User: The target is an FBD domain-containing protein from Heracleum sosnowskyi.

Target sequence: MKNLKHLFLYTVEFYDMVQIQHVFLLMRSSPKLRSLYIKVKREKRQKREVEDADGMDLAQRREVMVASVVHCLQSPNFMDMVLDHLKTVKILGMVGSRAELEFIKLLLASSPSLRRIEILNTAVNDPKEESRISRVLMQFPRASTAAQIIWT

Starting minibinder sequence: MKKKKSSFLLVFASTSDEDLDALTPKLMKIVDKFVDLVEEHPEIMIQAQKGEFKKSPEELEFNKEFWRYKKELEKLGFKIVGVFVFKKEKK

The two are predicted to dock like this:
Amino acid sequence: MKNLKHLFLYTVEFYDMVQIQHVFLLMRSSPKLRSLYIKVKREKRQKREVEDADGMDLAQRREVMVASVVHCLQSPNFMDMVLDHLKTVKILGMVGSRAELEFIKLLLASSPSLRRIEILNTAVNDPKEESRISRVLMQFPRASTAAQIIWT
Amino acid sequence: MKKKKSSFLLVFASTSDEDLDALTPKLMKIVDKFVDLVEEHPEIMIQAQKGEFKKSPEELEFNKEFWRYKKELEKLGFKIVGVFVFKKEKK
Repeated sequence: MKNLKHLFLYTVEFYDMVQIQHVFLLMRSSPKLRSLYIKVKREKRQKREVEDADGMDLAQRREVMVASVVHCLQSPNFMDMVLDHLKTVKILGMVGSRAELEFIKLLLASSPSLRRIEILNTAVNDPKEESRISRVLMQFPRASTAAQIIWT
Repeated sequence: MKKKKSSFLLVFASTSDEDLDALTPKLMKIVDKFVDLVEEHPEIMIQAQKGEFKKSPEELEFNKEFWRYKKELEKLGFKIVGVFVFKKEKK
């Protein structure tokens, strides 16, 4: 939709390539987008009971999926997106995965008018991990000099 | 609660020129309830997307609530762009 100004994505599994490609298509189809709201699906506390028939446990499989998403987010197709009007991003329930961080990196690089990214109600329970993630986010290049990253 | 084999991505959007911050708390209340409805009845959502809605009492009540939330979102200038289903295939 070319005239969309506000987009809510409820809920996103960042290790799922198909969902990430849908999210990307929605954003790319919305060049006038001003605000983006994302609620992250809470799947970090997986019941570690099921190993599949190919001998890989669920944690190993998830890490492979995350790596694929990260690689995809770094591709020229994703990096060429420009969201000229995006001012505000709110992300609820972030778990701190590499895929989430890479997605935020993409938003910061693709959004020259961005004013802020608000990270809300994270599922990161370790203060040392929160501090590490915050430092990583602060180092990402920004297309907008006004952009702030706010933890609440 | 129920074991879920599918996940849903609900997409809401607006063309309004209003500042989103002025709408966010009210919108989030409606969205949370709408997501709860969809996630509590995954089989009904899947059947409806396939055109297999059977009009059982449970399905009719779901449809009534779905339509009510849709109307509330429309009053705020939002529409449902889509409800996308992603199956978690294990094995």

All structures and effects discussed here are model predictions, untested by experiment.

If the starting binder, our initial reference, acquires Phe12Asn/Val35Ile/Lys90Arg, which way does binding move?

Advisor: Downward, by prediction. Like the phenylalanine, Asn12 pairs with the backbone of target Phe8 and rests against it, but it offers less nonpolar surface, which may explain the drop. Binder position 35 still only grazes target Tyr10, and position 90 makes no lasting contact.

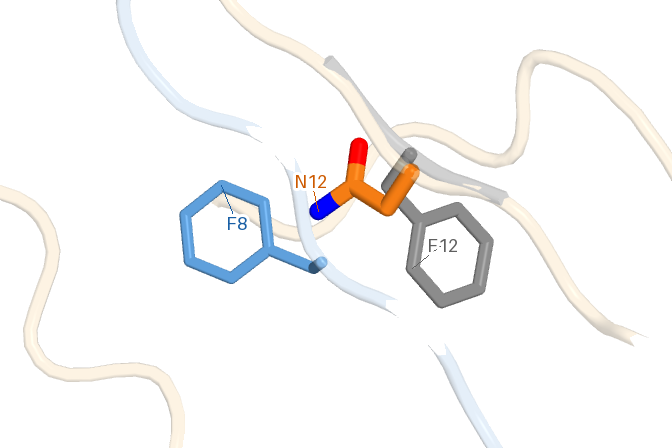
Phe12Asn beside target Phe8, with the old side chain gray, the new one orange and the target blue. In every panel, a dashed line is a polar contact in that particular model; the description keeps to bonds found in a majority of the models.

User: Is it true that Asp17Gln/Asp32Met/Lys88Asn leaves binding unaffected?

Advisor: No, predicted binding drops. Gln17 hydrogen-bonds to target Arg34 but gives up the aspartate's salt bridges to target Lys5 and Arg34, while Asn88 loses the bridge to target Glu13. Position 32 still just brushes target Tyr10. Removing charge pairs at both ends of the interface is a plausible cost.

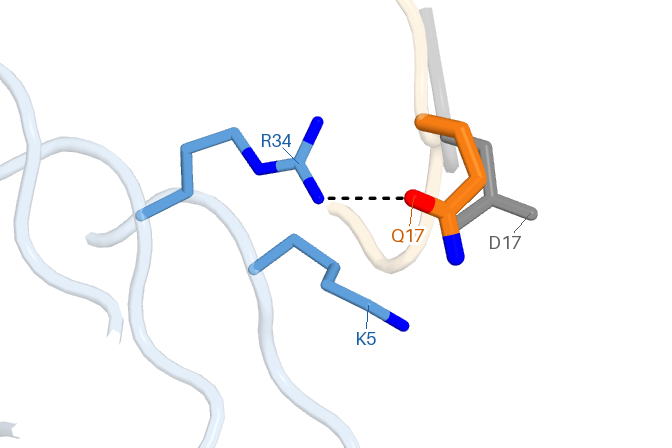
Asp17Gln with target Lys5 and Arg34.

User: How does Asp17Gln/Thr24Phe/Val85Pro change affinity?

Advisor: It raises predicted affinity, and this design becomes the reference. Thr24, in the binder's first helix, has no stable partner, whereas Phe24 reaches target Tyr37. Gln17 again loses the salt bridges, and position 85 stays off the interface. Aromatic packing against the target's sheet seems the likeliest gain, though it is not isolated.

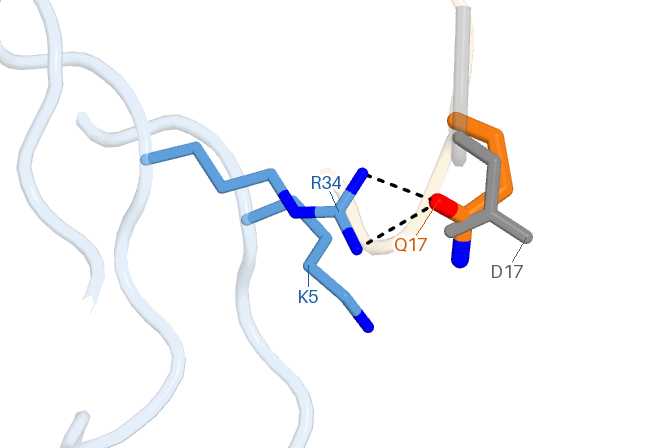
Asp17Gln near target Lys5 and Arg34.

User: What does Leu10Pro/Leu20Pro/Leu27Met do to binding?

Advisor: It greatly weakens modelled binding. Pro10 and Met27 keep their target partners, Tyr10 and Phe8, while loop residue 20 moves from target Ser35 to His6, Phe8 and Tyr37. The binder shifts, and its Ser14 loses backbone pairing with target Lys5. Proline restricts the backbone and lacks an amide hydrogen, so it may distort the first strand or the following loop.

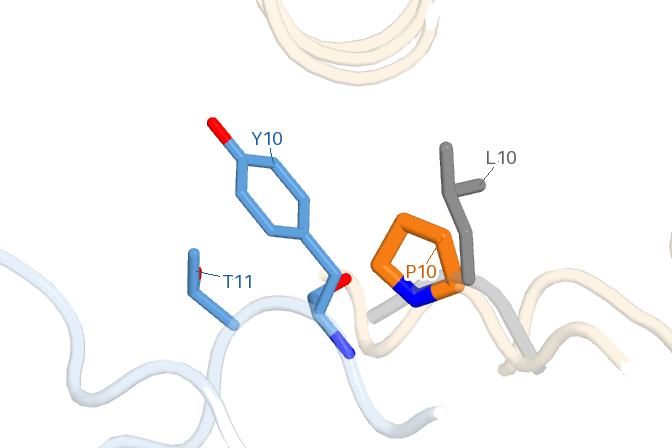
Leu10Pro with target Tyr10 and Thr11.

User: Is the effect of Gln17Asp/Leu20Glu/Val31Ala on affinity positive, negative or null?

Advisor: Negative, as computed. Asp17 regains a salt bridge to target Lys5, Glu20 stays against target Ser35, and Ala31 still meets target Phe8 and Tyr10. With partners so similar, the cause is unclear, though positions 20 and 31 both lose hydrophobic surface.

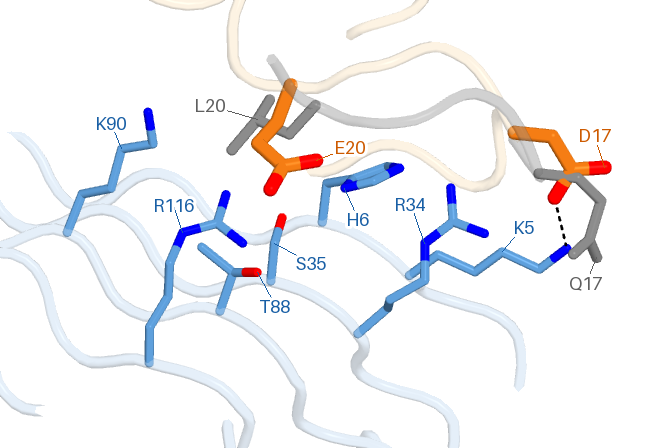
Leu20Glu and Gln17Asp with target residues including Lys5, Arg34 and Ser35.

User: Suppose the reference acquires Phe24Gly/Phe86Tyr. Where does binding go?

Advisor: Down, the model predicts. Gly24 loses the contact with target Tyr37, and glycine also tends to destabilize helices. Tyr86, on the binder's second strand, lies against target Val18, Gln19 and His22 and hydrogen-bonds to that histidine, apparently without making up for the missing ring.

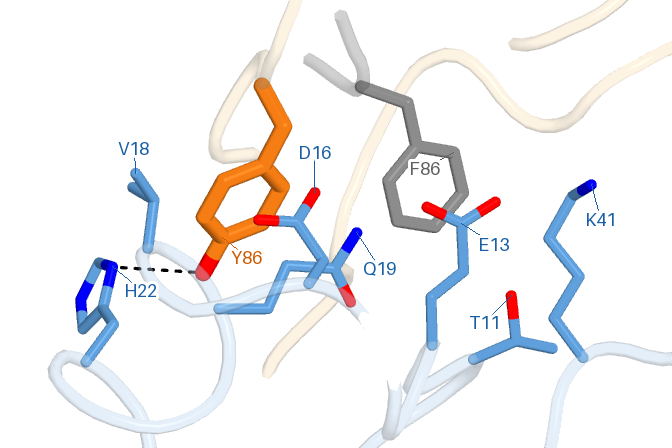
Phe86Tyr with target residues including Val18, Gln19 and His22.

User: Would binding be unaffected by Phe8Tyr/Asp21Phe/Phe24Trp?

Advisor: No, it is predicted to fall sharply. Binder Asp21 forms salt bridges with target Lys90 and Arg116, while Phe21 finds no stable partner. Trp24 keeps target Tyr37 and adds Phe8, and binder position 8 remains peripheral. Losing the acid beside a basic patch is a likely cause, although tryptophan's bulk could contribute.

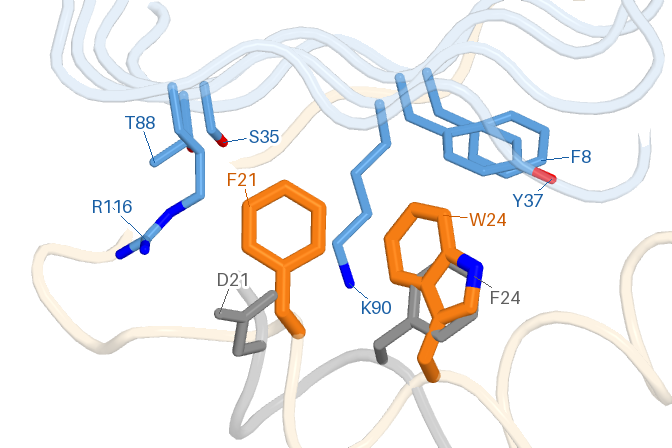
Phe24Trp and Asp21Phe with target residues including Phe8, Tyr37, Lys90 and Arg116.

User: How does affinity respond to Leu10Ala/Val35Met?

Advisor: It is predicted to rise, making this design the reference. Ala10 gives up leucine's packing against target Tyr10 but keeps the backbone hydrogen bond, and Met35 meets the same ring from the helix, as valine does. Binder Asp21 gains a hydrogen bond to target Tyr37. A smaller strand residue with a longer helix residue may let the helix settle better.

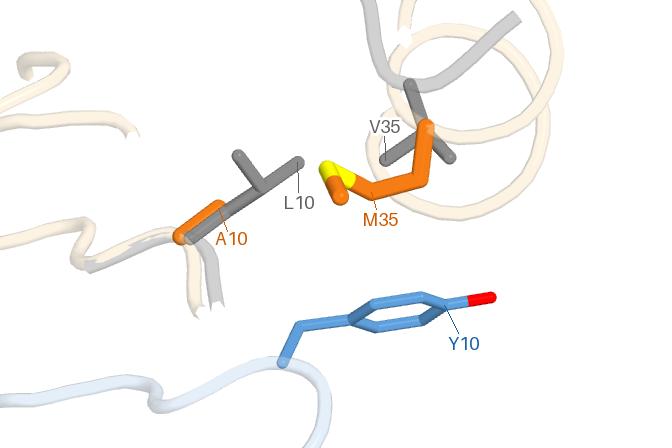
Leu10Ala and Val35Met around target Tyr10.

User: What happens to binding with Leu27Met/Phe34Leu?

Advisor: It weakens in the model. In the helix, Leu27 sits against target Phe8 and Tyr37, whereas Met27 trades Tyr37 for Tyr10. Binder Ser14 also loses its pairing with target Lys5. Position 34 has no lasting target contact, so any effect there is probably through the binder's own fold.

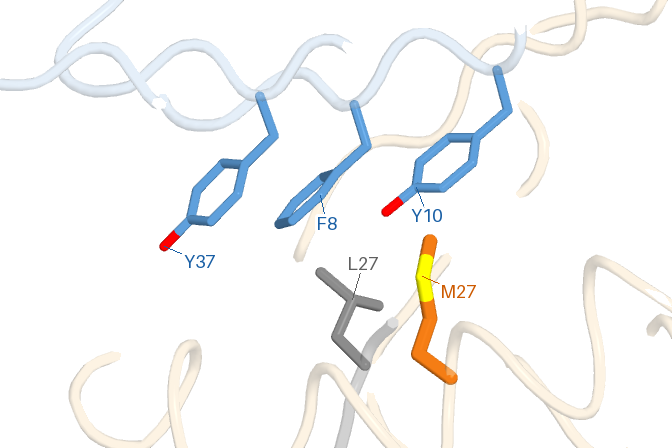
Leu27Met with target Phe8, Tyr10 and Tyr37.

User: Is Ser14Tyr/Thr15Asn/Met28Asp positive, negative or neutral for affinity?

Advisor: Strongly negative, by prediction. At the end of the first strand, Tyr14 keeps backbone pairing with target His6 but loses it with Lys5, and Asn15 lets go of target Leu4. Asp28 replaces methionine's packing on target Phe8, Tyr10 and Lys39 with a hydrogen bond to Tyr10 and a salt bridge to Lys39. These may not repay the cost of partly burying a charge.

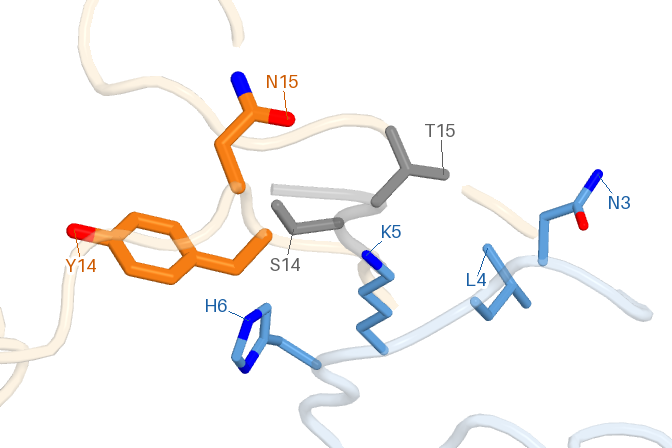
Ser14Tyr and Thr15Asn with target Asn3, Leu4, Lys5 and His6.

User: If the reference takes on Ala13Glu/Ser14Tyr/Trp67Glu, which direction does binding move?

Advisor: Downward, as modelled. Glu13 still touches target Leu4, and position 67 is away from the interface. Tyr14 again loses target Lys5, and the following binder loop loses backbone hydrogen bonds to target His6 and Arg34. The repetition suggests that a bulky residue 14 unsettles this segment.

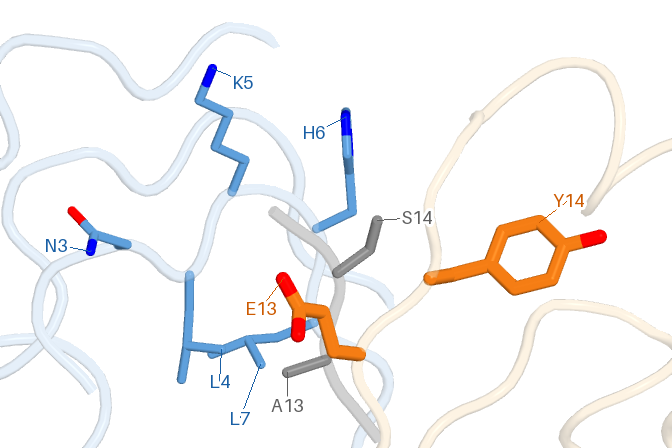
Ser14Tyr and Ala13Glu along target Asn3 through Leu7.

User: Does Ser14Trp/Phe24Tyr leave binding as it is?

Advisor: No, computed binding declines. Trp14 spreads over target His6, Leu7, Phe8, Ser35 and Tyr37, but loses the Lys5 pairing, and the binder repositions. Tyr24 retains target Leu92 while losing Phe8, Tyr37 and Lys90. The indole may be displacing the helix from that surface.

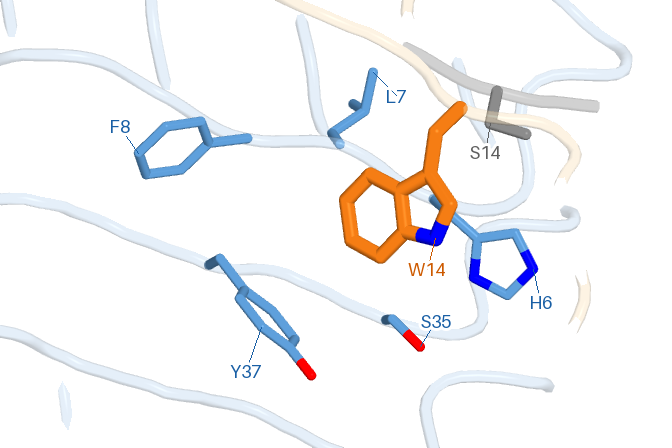
Ser14Trp with target His6, Leu7, Phe8, Ser35 and Tyr37.

User: How does Gln17Asp/Leu23Ala alter affinity?

Advisor: Predicted affinity is about the same, so the reference stays. Asp17 keeps the backbone hydrogen bond to target Arg34 and adds a salt bridge to target Lys5, while position 23 has no stable contact either way. Charge pairs open to water often contribute little, which may apply here.

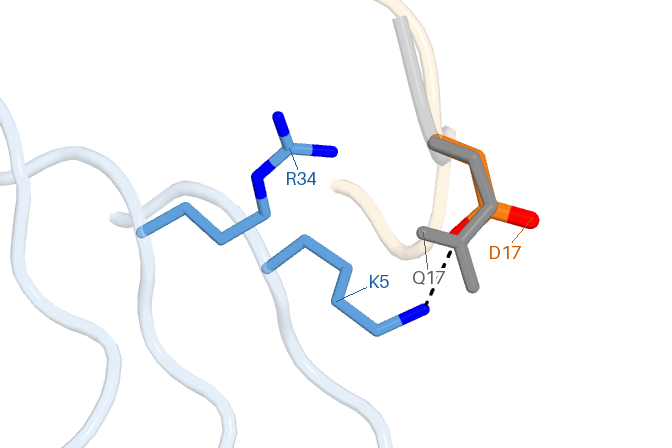
Gln17Asp with target Lys5 and Arg34.

User: What does Ala13Glu/Glu18Lys/Leu20Pro do to binding?

Advisor: It weakens predicted binding severely. Glu13 keeps target Leu4, but Lys18 loses the backbone hydrogen bond to target His6. Pro20 extends from that histidine onto target Phe8 and Tyr37, as binder residues 14 to 16 shed contacts. Proline may reshape the loop, and lysine may be unwelcome near the target's basic residues.

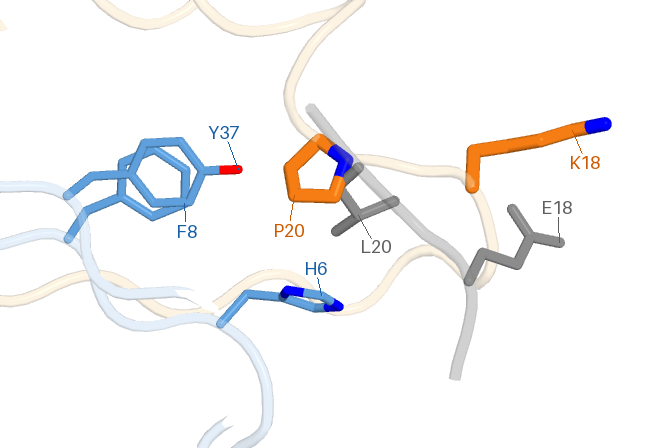
Leu20Pro and Glu18Lys with target His6, Phe8 and Tyr37.

User: Is the effect of Ser14Tyr/Met28Asp/Phe78Val positive, negative or null?

Advisor: Negative by a wide margin, in the model. Tyr14 again lacks the pairing with target Lys5, Asp28 exchanges hydrophobic packing for a salt bridge to target Lys39, and Val78 loses phenylalanine's contact with target His6. Strand, helix and loop all give something up, so no single substitution can be blamed.

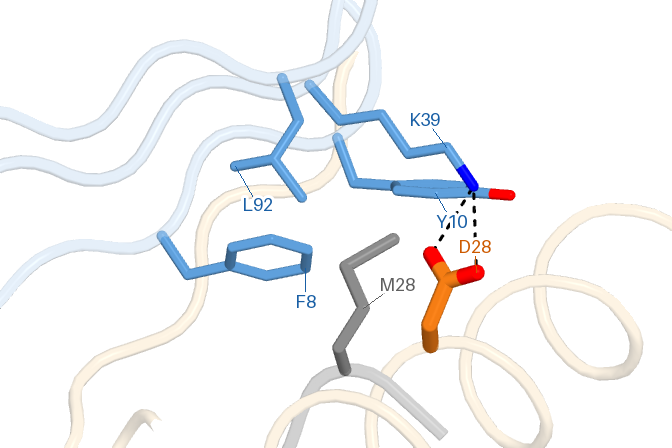
Met28Asp with target Phe8, Tyr10, Lys39 and Leu92.

User: Were the reference to acquire Leu9Lys/Phe24Tyr, where would binding move?

Advisor: Probably nowhere; the prediction is flat and the reference stays. Lys9 loses packing against target Leu9 and only skims nearby residues. Tyr24 holds target Tyr37 and Lys90, exchanging Phe8 and Leu92 for Leu120. Tyrosine thus seems tolerated, which points toward Trp14 as the trouble in Ser14Trp/Phe24Tyr.

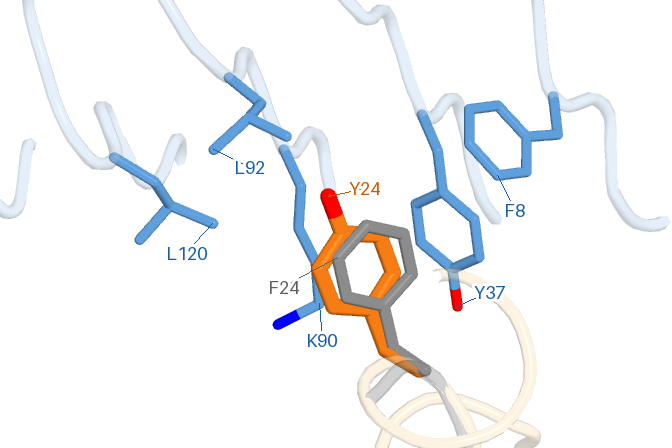
Phe24Tyr with target Phe8, Tyr37, Lys90, Leu92 and Leu120.

User: How does Leu20Tyr/Phe78His change affinity?

Advisor: It lowers computed affinity greatly. Both original side chains lean on target His6, and both replacements leave it: Tyr20 for target Lys90, His78 for target Phe8 and Tyr10. The binder loop also loses backbone hydrogen bonds to target His6 and Arg34, suggesting that the new contacts come at the expense of its anchoring.

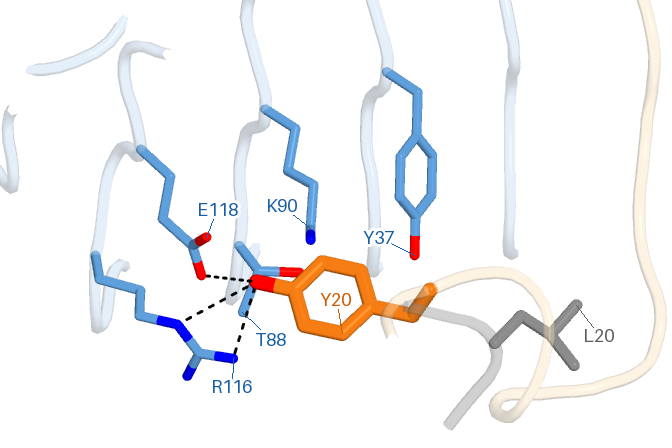
Leu20Tyr, with the old binder overlaid on the new pose, near target Tyr37, Lys90 and Arg116.

User: Which design comes out best overall?

Advisor: The one combining Asp17Gln/Thr24Phe/Val85Pro with Leu10Ala/Val35Met. It is predicted to bind far better than the start, with a confidently modelled interface.

Final sequence: MKKKKSSFLAVFASTSQEDLDALFPKLMKIVDKFMDLVEEHPEIMIQAQKGEFKKSPEELEFNKEFWRYKKELEKLGFKIVGVFPFKKEKK

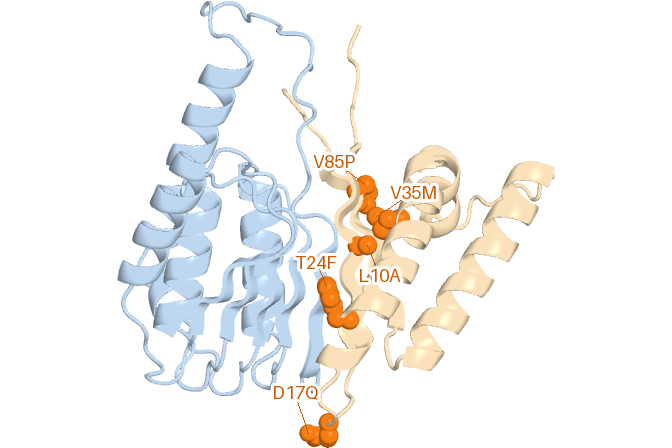
The final complex, with the target pale blue, the binder pale orange and side chains that differ from the start as orange spheres.

User: What does this target want from a binder?

Advisor: The predictions favor a strand paired along the edge of the target's sheet and a helix covering its face. Since substitutions come in groups, individual preferences are inferences.

In the strand, binder residues 10, 12 and 14 bond to the backbone of target Tyr10, Phe8, His6 and Lys5. Alanine suffices at 10, with phenylalanine favored at 12 and a small serine at 14. The following loop accepts glutamine or aspartate at 17, and does best with Leu20 joining binder Phe78 against target His6.

In the helix, the predictions favor Asp21 near target Lys90 and Arg116, phenylalanine or tyrosine at 24 against target Tyr37, and hydrophobic Leu27, Met28, Val31 and Met35 over target Phe8 and Tyr10.

They disfavor designs with bulky rings at binder position 14, proline at 10 or 20, glutamate or tyrosine at 20, phenylalanine at 21, glycine at 24 or aspartate at 28. New side-chain contacts do not appear to compensate when the strand and loop lose their backbone hydrogen bonds.